A glutamate in a loop of the minor capsid protein is the landmark of the site studied here, a stretch of strands and loops that also includes a tryptophan and several small nonpolar residues. The binder is a nanobody of 121 residues. Every structure below is a prediction, and every verdict on binding is computed from those structures rather than measured.

The target sequence is: MNGVKPIPAELLTDGAVLLTPTGSGYLRDNLDSVRIVRVSAITDYTTGRTRDCTELVMYFDCVNSSPSGTEFAAGQSLEYCGETYEVVSAELFAGEDPHHWRVKARKTGGEHI

The starting nanobody is: QVQLVESGGGLVQAGGSLRLSCAASGFAFSEYLMHWYRQAPGKEREWVAAILPILSKTHYADSVKGRFTISRDNAKNTVYLQMNSLKPEDTAVYYCNVNIVSESSGSGDYWGQGTQVTVSA

In silico complex, binder last:
Amino acid sequence: MNGVKPIPAELLTDGAVLLTPTGSGYLRDNLDSVRIVRVSAITDYTTGRTRDCTELVMYFDCVNSSPSGTEFAAGQSLEYCGETYEVVSAELFAGEDPHHWRVKARKTGGEHI
Amino acid sequence: QVQLVESGGGLVQAGGSLRLSCAASGFAFSEYLMHWYRQAPGKEREWVAAILPILSKTHYADSVKGRFTISRDNAKNTVYLQMNSLKPEDTAVYYCNVNIVSESSGSGDYWGQGTQVTVSA
Repeated sequence: MNGVKPIPAELLTDGAVLLTPTGSGYLRDNLDSVRIVRVSAITDYTTGRTRDCTELVMYFDCVNSSPSGTEFAAGQSLEYCGETYEVVSAELFAGEDPHHWRVKARKTGGEHI
Repeated sequence: QVQLVESGGGLVQAGGSLRLSCAASGFAFSEYLMHWYRQAPGKEREWVAAILPILSKTHYADSVKGRFTISRDNAKNTVYLQMNSLKPEDTAVYYCNVNIVSESSGSGDYWGQGTQVTVSA
């Protein structure tokens, strides 16, 4: 029994766009079959105002997610549900072969109100 | 302190080659995407190439594809740009760049002082 099984495809129900900076623009790669967990940074208020989630964790499975061979790093961004998140860290989990990435990202420039 | 120091620029004839180096210090180099940019006189700074830290995946501007090769040596904290088949339009100051991400704020961009590349006809 060699290696760890891929993240099951039924858990990989999200998409996002990977943005690699190129000066005043960026290269765009459509990511498919990923898992995104939103992390609320602040729910403020006794009076009913809720801020949007400020952080994401994305799981990219090296077998089941696409595009194949995608690499992640701090300094890239993710576009998800109309919002842009700056990658803070990207960690590759691997044994003898790459298994998956865990990517942590935060909303750009402190867009909180 | 984050420091980026470019070297290897010079004067070269069209069709020639140069290899640029960028020595990096003051941050966890092996965790970051690294870039080369260039700026010709009177023009805006232009992105040239990028290299990712773990699997060394590379990206290039269309104007340099097939002629330039970005590489990195994480043991030496150094990123390289091999420039072949140089053209007069490649004349510029070349900069290396990193965007270091803070937990509590937006990105911090750091730049070297640049190295001049001059390509004569």

Numbering runs sequentially along each chain and follows no antibody scheme. The target's glutamate is E71, and it takes hydrogen bonds from the backbone of the binder's CDR2 loop, I54 through K57. The binder's I54 and L55 also lean on target W101, while its H35, Y37 and W47 cover target P21 through G23. Each round makes a change to the binder, starting from the best design so far and compared with it.

What does I54P do in CDR2? Computed binding goes down sharply, and the change is dropped. The isoleucine rests against target W101 and bonds to E71 through its backbone, whereas the proline variant cannot be placed on the target with confidence. Proline has no amide hydrogen to donate and restricts the backbone, so it probably disrupts the loop's hold on the glutamate.

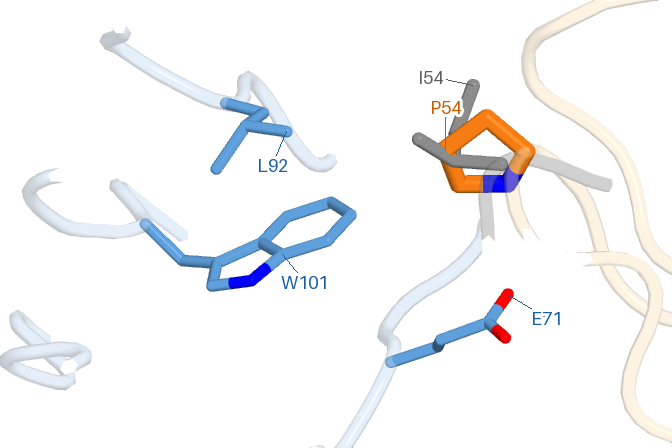
I54P is shown with the old side chain in gray, the new one in orange, and target E71, L92 and W101 in blue. In every panel, a dashed line is a polar contact in that particular model; the text counts only contacts that most of the models share.

How does T58A fare, further along CDR2? Predicted binding stays about level, and the threonine remains. Neither residue makes a lasting contact with the target, which may be why the hydroxyl is not missed.

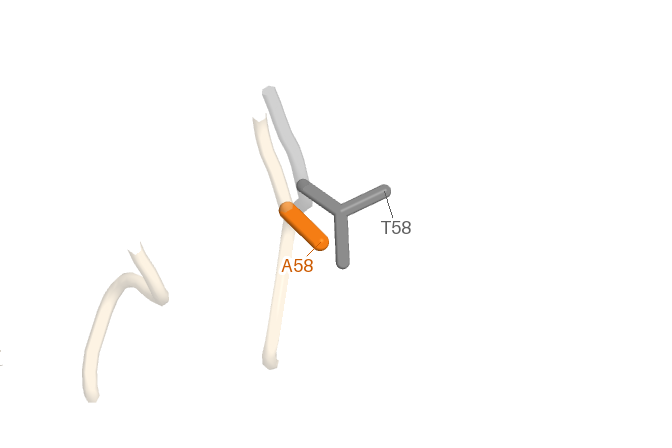
T58A is shown with no target residue near enough to draw.

What comes of V101I in CDR3? It is computed to be neutral, so valine stays. Valine lies against target E86 and V88, and isoleucine keeps only E86. The extra carbon finds no new partner.

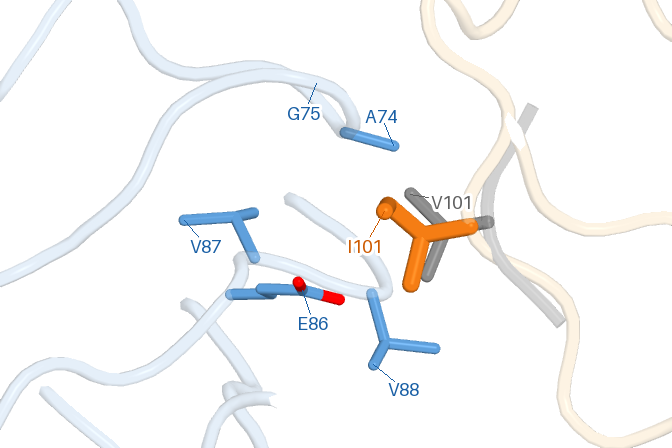
V101I appears with target A74, G75, E86, V87 and V88.

Does it matter if L52I trades one isomer for another in CDR2? The result is a large predicted loss, and the change is discarded. Leucine lies along target E71, F72 and A73, but with isoleucine no reliable complex emerges. Isoleucine branches right beside the backbone, where it may crowd the loop out of shape.

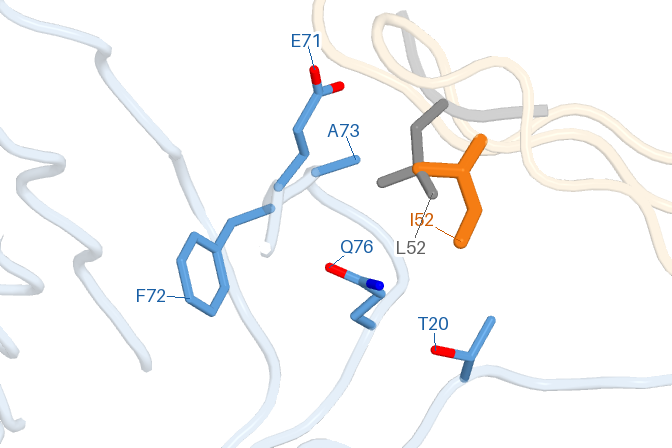
L52I appears with target T20, E71, F72, A73 and Q76.

What happens when S107D puts a negative charge in CDR3? Computed binding hardly moves, and serine is retained. The serine has no steady partner, while the aspartate forms a salt bridge with target R106. The attraction may only just repay the cost of drawing the charges away from water.

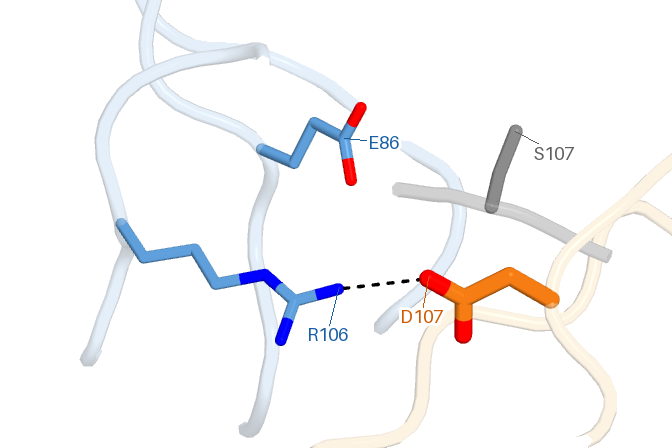
S107D is shown beside target E86 and R106.

And S105E, in the same loop? This round brings no predicted gain or loss and is not carried forward. Neither serine nor glutamate holds a contact with the target, so the charge presumably stays in solvent.

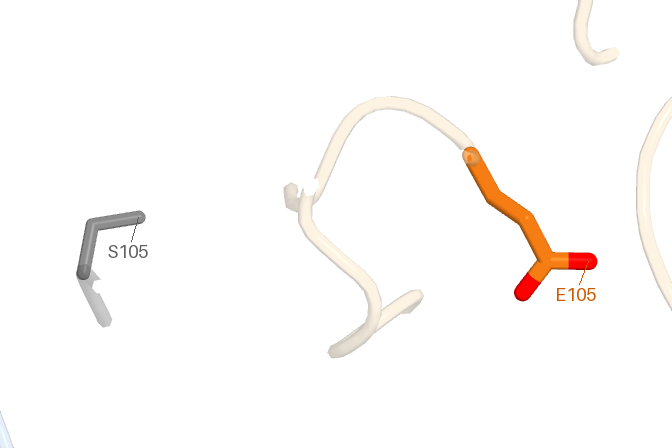
S105E is shown with the old binder laid onto the new pose and no target residue close enough to draw.

What follows from P53V in CDR2? It is computed to be strongly unfavorable, so proline stays. The proline sits against target A73, and the valine variant has no trustworthy placement. Since valine is also small and nonpolar, the likelier loss is the ring's restraint on the backbone just ahead of the segment that holds target E71.

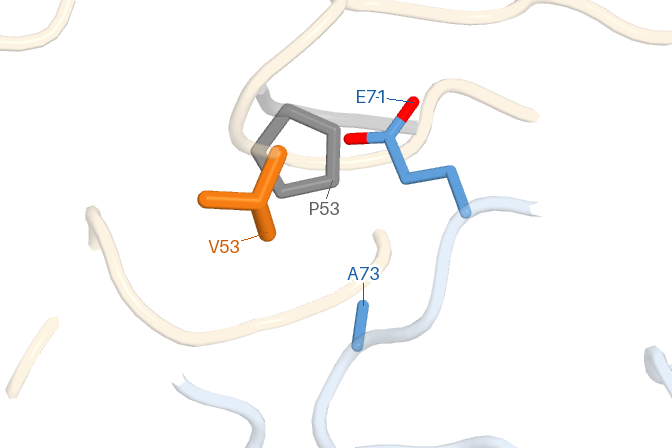
P53V appears with target E71 and A73.

How does CDR2 respond to an aromatic ring, with I54Y? Predicted binding is about the same, and isoleucine is kept. Tyrosine preserves the backbone bond to target E71 and the contact with W101, and also reaches L92. Elsewhere, binder E31 gains a backbone-to-backbone hydrogen bond with target A74, binder L33 meets target P21, and binder L52 trades target F72 for Q76. Binder L55, however, loses target W101, so the rearrangements may cancel.

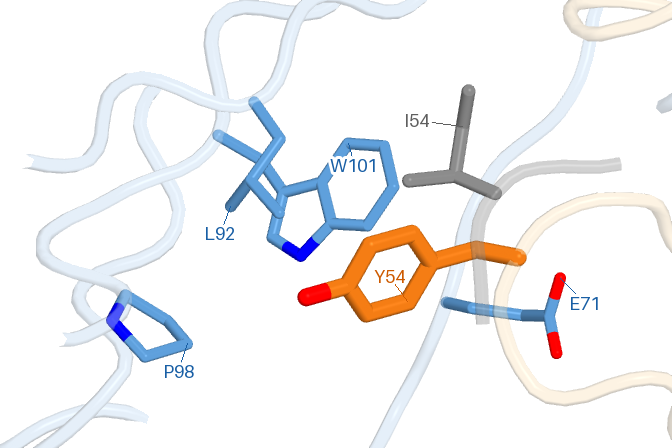
I54Y is shown among target E71, L92, P98 and W101.

What about L33N, which places a polar amide in CDR1? Computed binding goes far down, and leucine stays. The leucine only grazes target T20, P21 and A73 through Q76, yet the asparagine variant yields no dependable complex. Those light contacts perhaps add up to a sheltered space where an amide would lack hydrogen-bond partners.

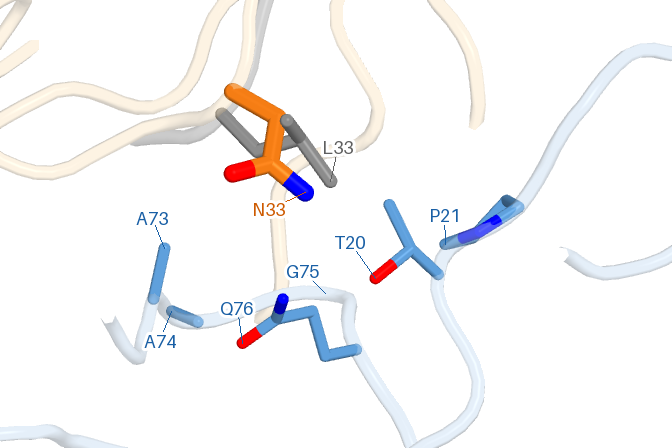
L33N appears with target T20, P21, A73, A74, G75 and Q76.

What does removing a CDR3 side chain with N99G do? The prediction is essentially unchanged, and the change is set aside. Asparagine brushes target G75 and E86, and glycine brushes only G75. These faint contacts seem to contribute little.

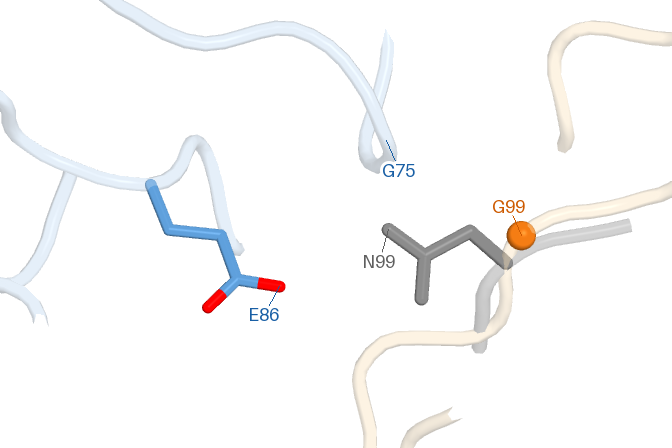
N99G is shown near target G75 and E86.

How does L55E play out in CDR2? It gives a predicted loss and is dropped. Glutamate keeps leucine's backbone bond and packing with target E71, but loses W101 and brings its own negative charge close to that of E71. Either the lost packing or the repulsion could be responsible.

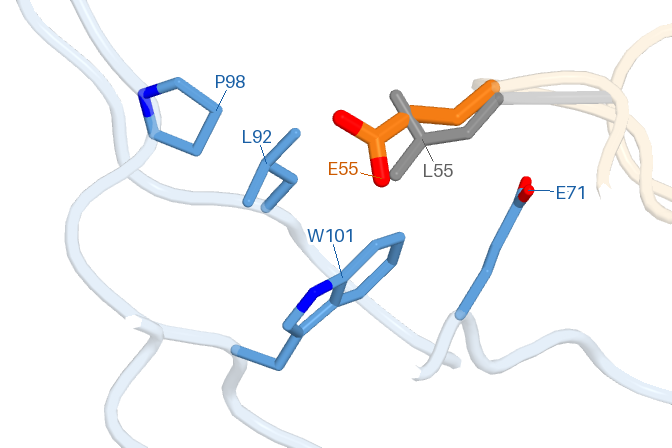
L55E appears with target E71, L92, P98 and W101.

What if the charge is positive, with L55R? Computed binding goes down here too, so leucine remains. Arginine also keeps the contacts with target E71 and loses W101, and it forms no salt bridge. Repulsion cannot explain both rounds, which points to leucine's nonpolar fit against the tryptophan.

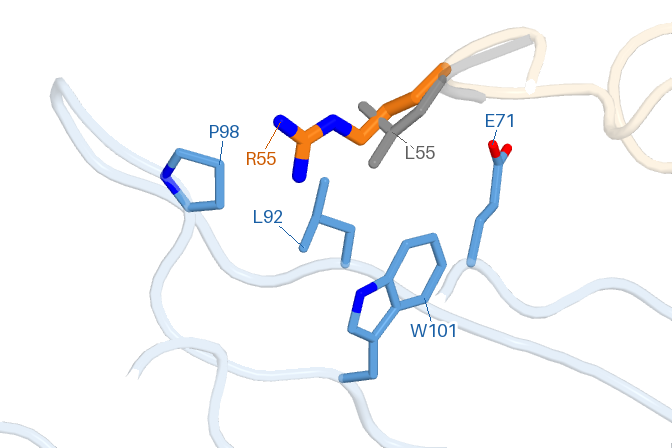
L55R appears with target E71, L92, P98 and W101.

What is the effect of E103L, which removes a charge from CDR3? It is computed to make little difference and is not kept. Glutamate skims target R106, while leucine packs against it, and binder L33 gains a backbone-to-backbone hydrogen bond with target A74. Added contacts evidently need not add predicted binding.

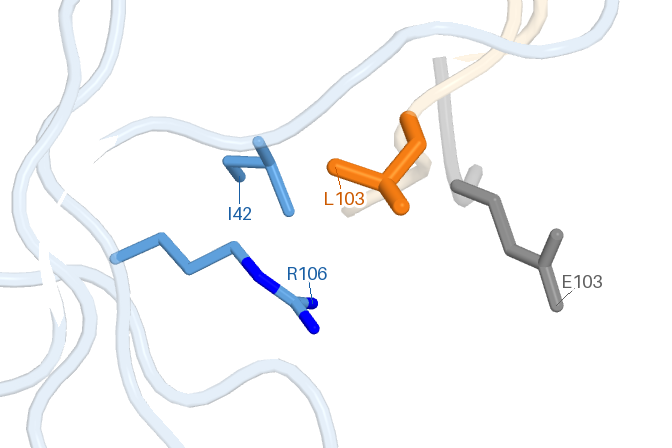
E103L is shown with target I42 and R106.

Where does Y32H, a smaller ring in CDR1, lead? Computed binding goes up, and this becomes the best design so far. Tyrosine presses on target A74, whereas histidine scarcely reaches it, and in CDR3 the backbone of binder S105 gains a hydrogen bond to target R106. The local contact does not explain the gain, though the smaller ring may let the nanobody settle differently.

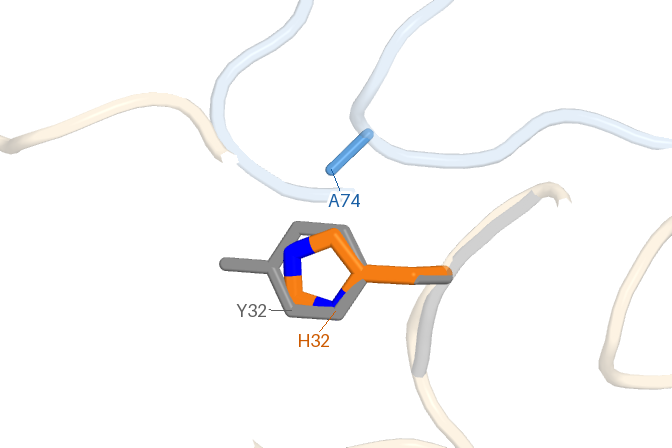
Y32H is shown next to target A74.

With H32 in place, what does L52G do in CDR2? It brings a predicted gain, making Y32H+L52G the best design so far. Leucine at this stage lies against target E71 and F72, while glycine only grazes E71. Meanwhile binder Y37 gains packing with target T22, and binder K57 with target E71. Removing the side chain plausibly gives the loop room and flexibility to seat closer, which also fits the idea that isoleucine crowds it.

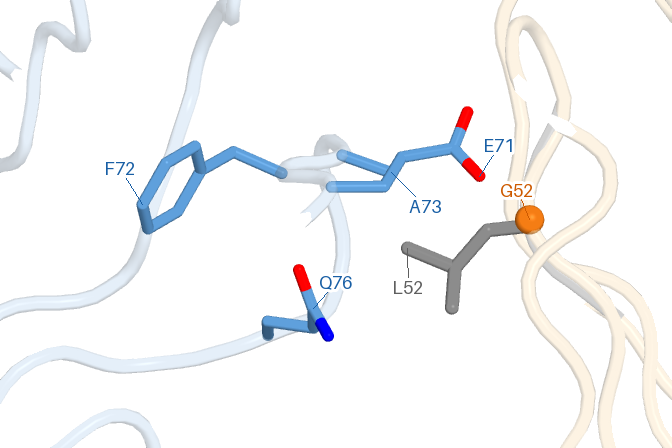
L52G appears with target E71, F72, A73 and Q76.

How does L55M, a longer nonpolar chain in CDR2, compare? It is computed to be unfavorable, and leucine stays. Methionine keeps the contacts with target E71 and W101 and adds L92 and P98, but binder K57 no longer packs against target E71. Taken with the charged variants, this suggests that reaching the tryptophan is not enough and that leucine's shape matters too.

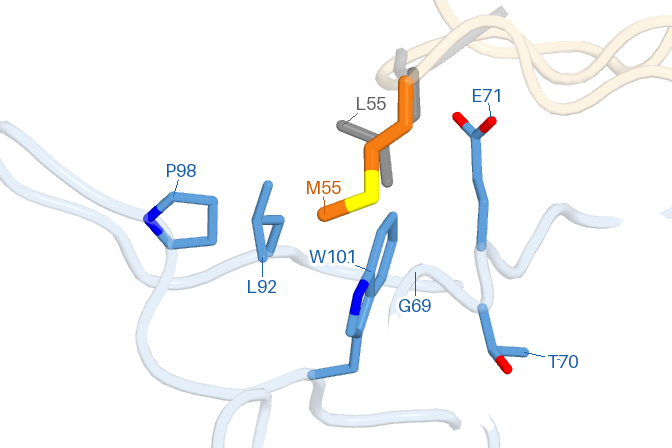
L55M is shown among target G69, T70, E71, L92, P98 and W101.

What happens when I54V shortens the neighboring side chain? Computed binding holds steady, and isoleucine is retained. Valine keeps both the backbone bond to target E71 and the contact with W101, while binder N99 settles against target G75. As with tyrosine, preserving the glutamate and tryptophan contacts appears sufficient.

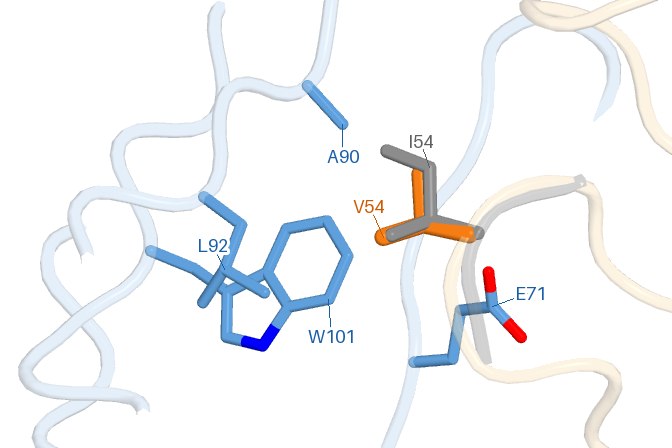
I54V appears with target E71, A90, L92 and W101.

What does S56G bring to the same loop? There is no clear predicted difference, so serine stays. Both residues bond to target E71 through the backbone, which probably makes the side chain dispensable. Binder H32 also comes to rest on target A74, with no evident benefit.

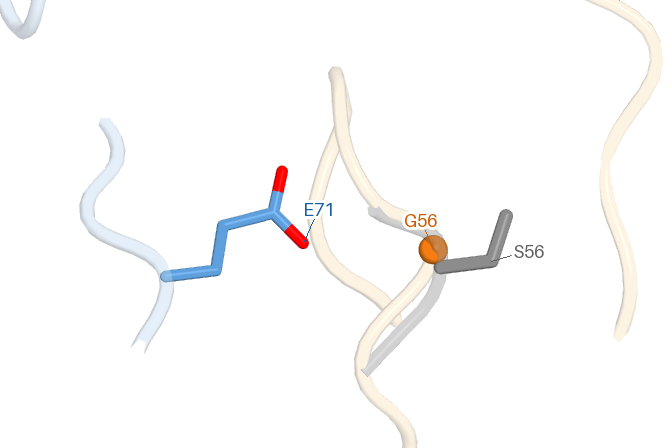
S56G is shown beside target E71.

The best design overall is Y32H+L52G, a large predicted gain over the start, with an interface modelled at moderate confidence.

Its sequence is: QVQLVESGGGLVQAGGSLRLSCAASGFAFSEHLMHWYRQAPGKEREWVAAIGPILSKTHYADSVKGRFTISRDNAKNTVYLQMNSLKPEDTAVYYCNVNIVSESSGSGDYWGQGTQVTVSA

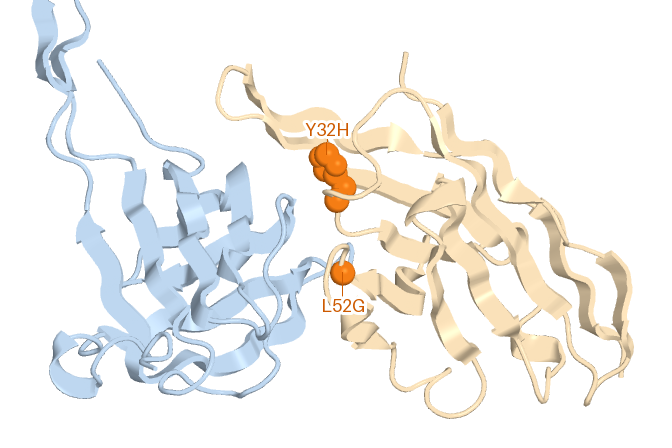
The whole final complex is shown with the target in pale blue, the binder in pale orange, and the Y32H+L52G changes as orange spheres.

For this target, the predictions favor a CDR2 loop whose backbone, from position 54 through 57, hydrogen-bonds to target E71. They prefer glycine at binder position 52, proline at 53 against target A73, and leucine at 55 against target W101. Position 54 also meets the tryptophan and accepts isoleucine, valine or tyrosine. In CDR1, they favor histidine over tyrosine at 32, and the nonpolar leucine at 33, which ends up against target Q76.

Around that core, binder H35, Y37, W47 and H59 cover target P21 through G23 and L27, although no round tests these ring-bearing side chains. CDR3 meets target E86, V88 and R106 and is indifferent to the changes tried there, even a new salt bridge. What the predictions advise against is proline at binder position 54, isoleucine at 52, valine at 53, a polar amide at 33, and either a charge or methionine at 55.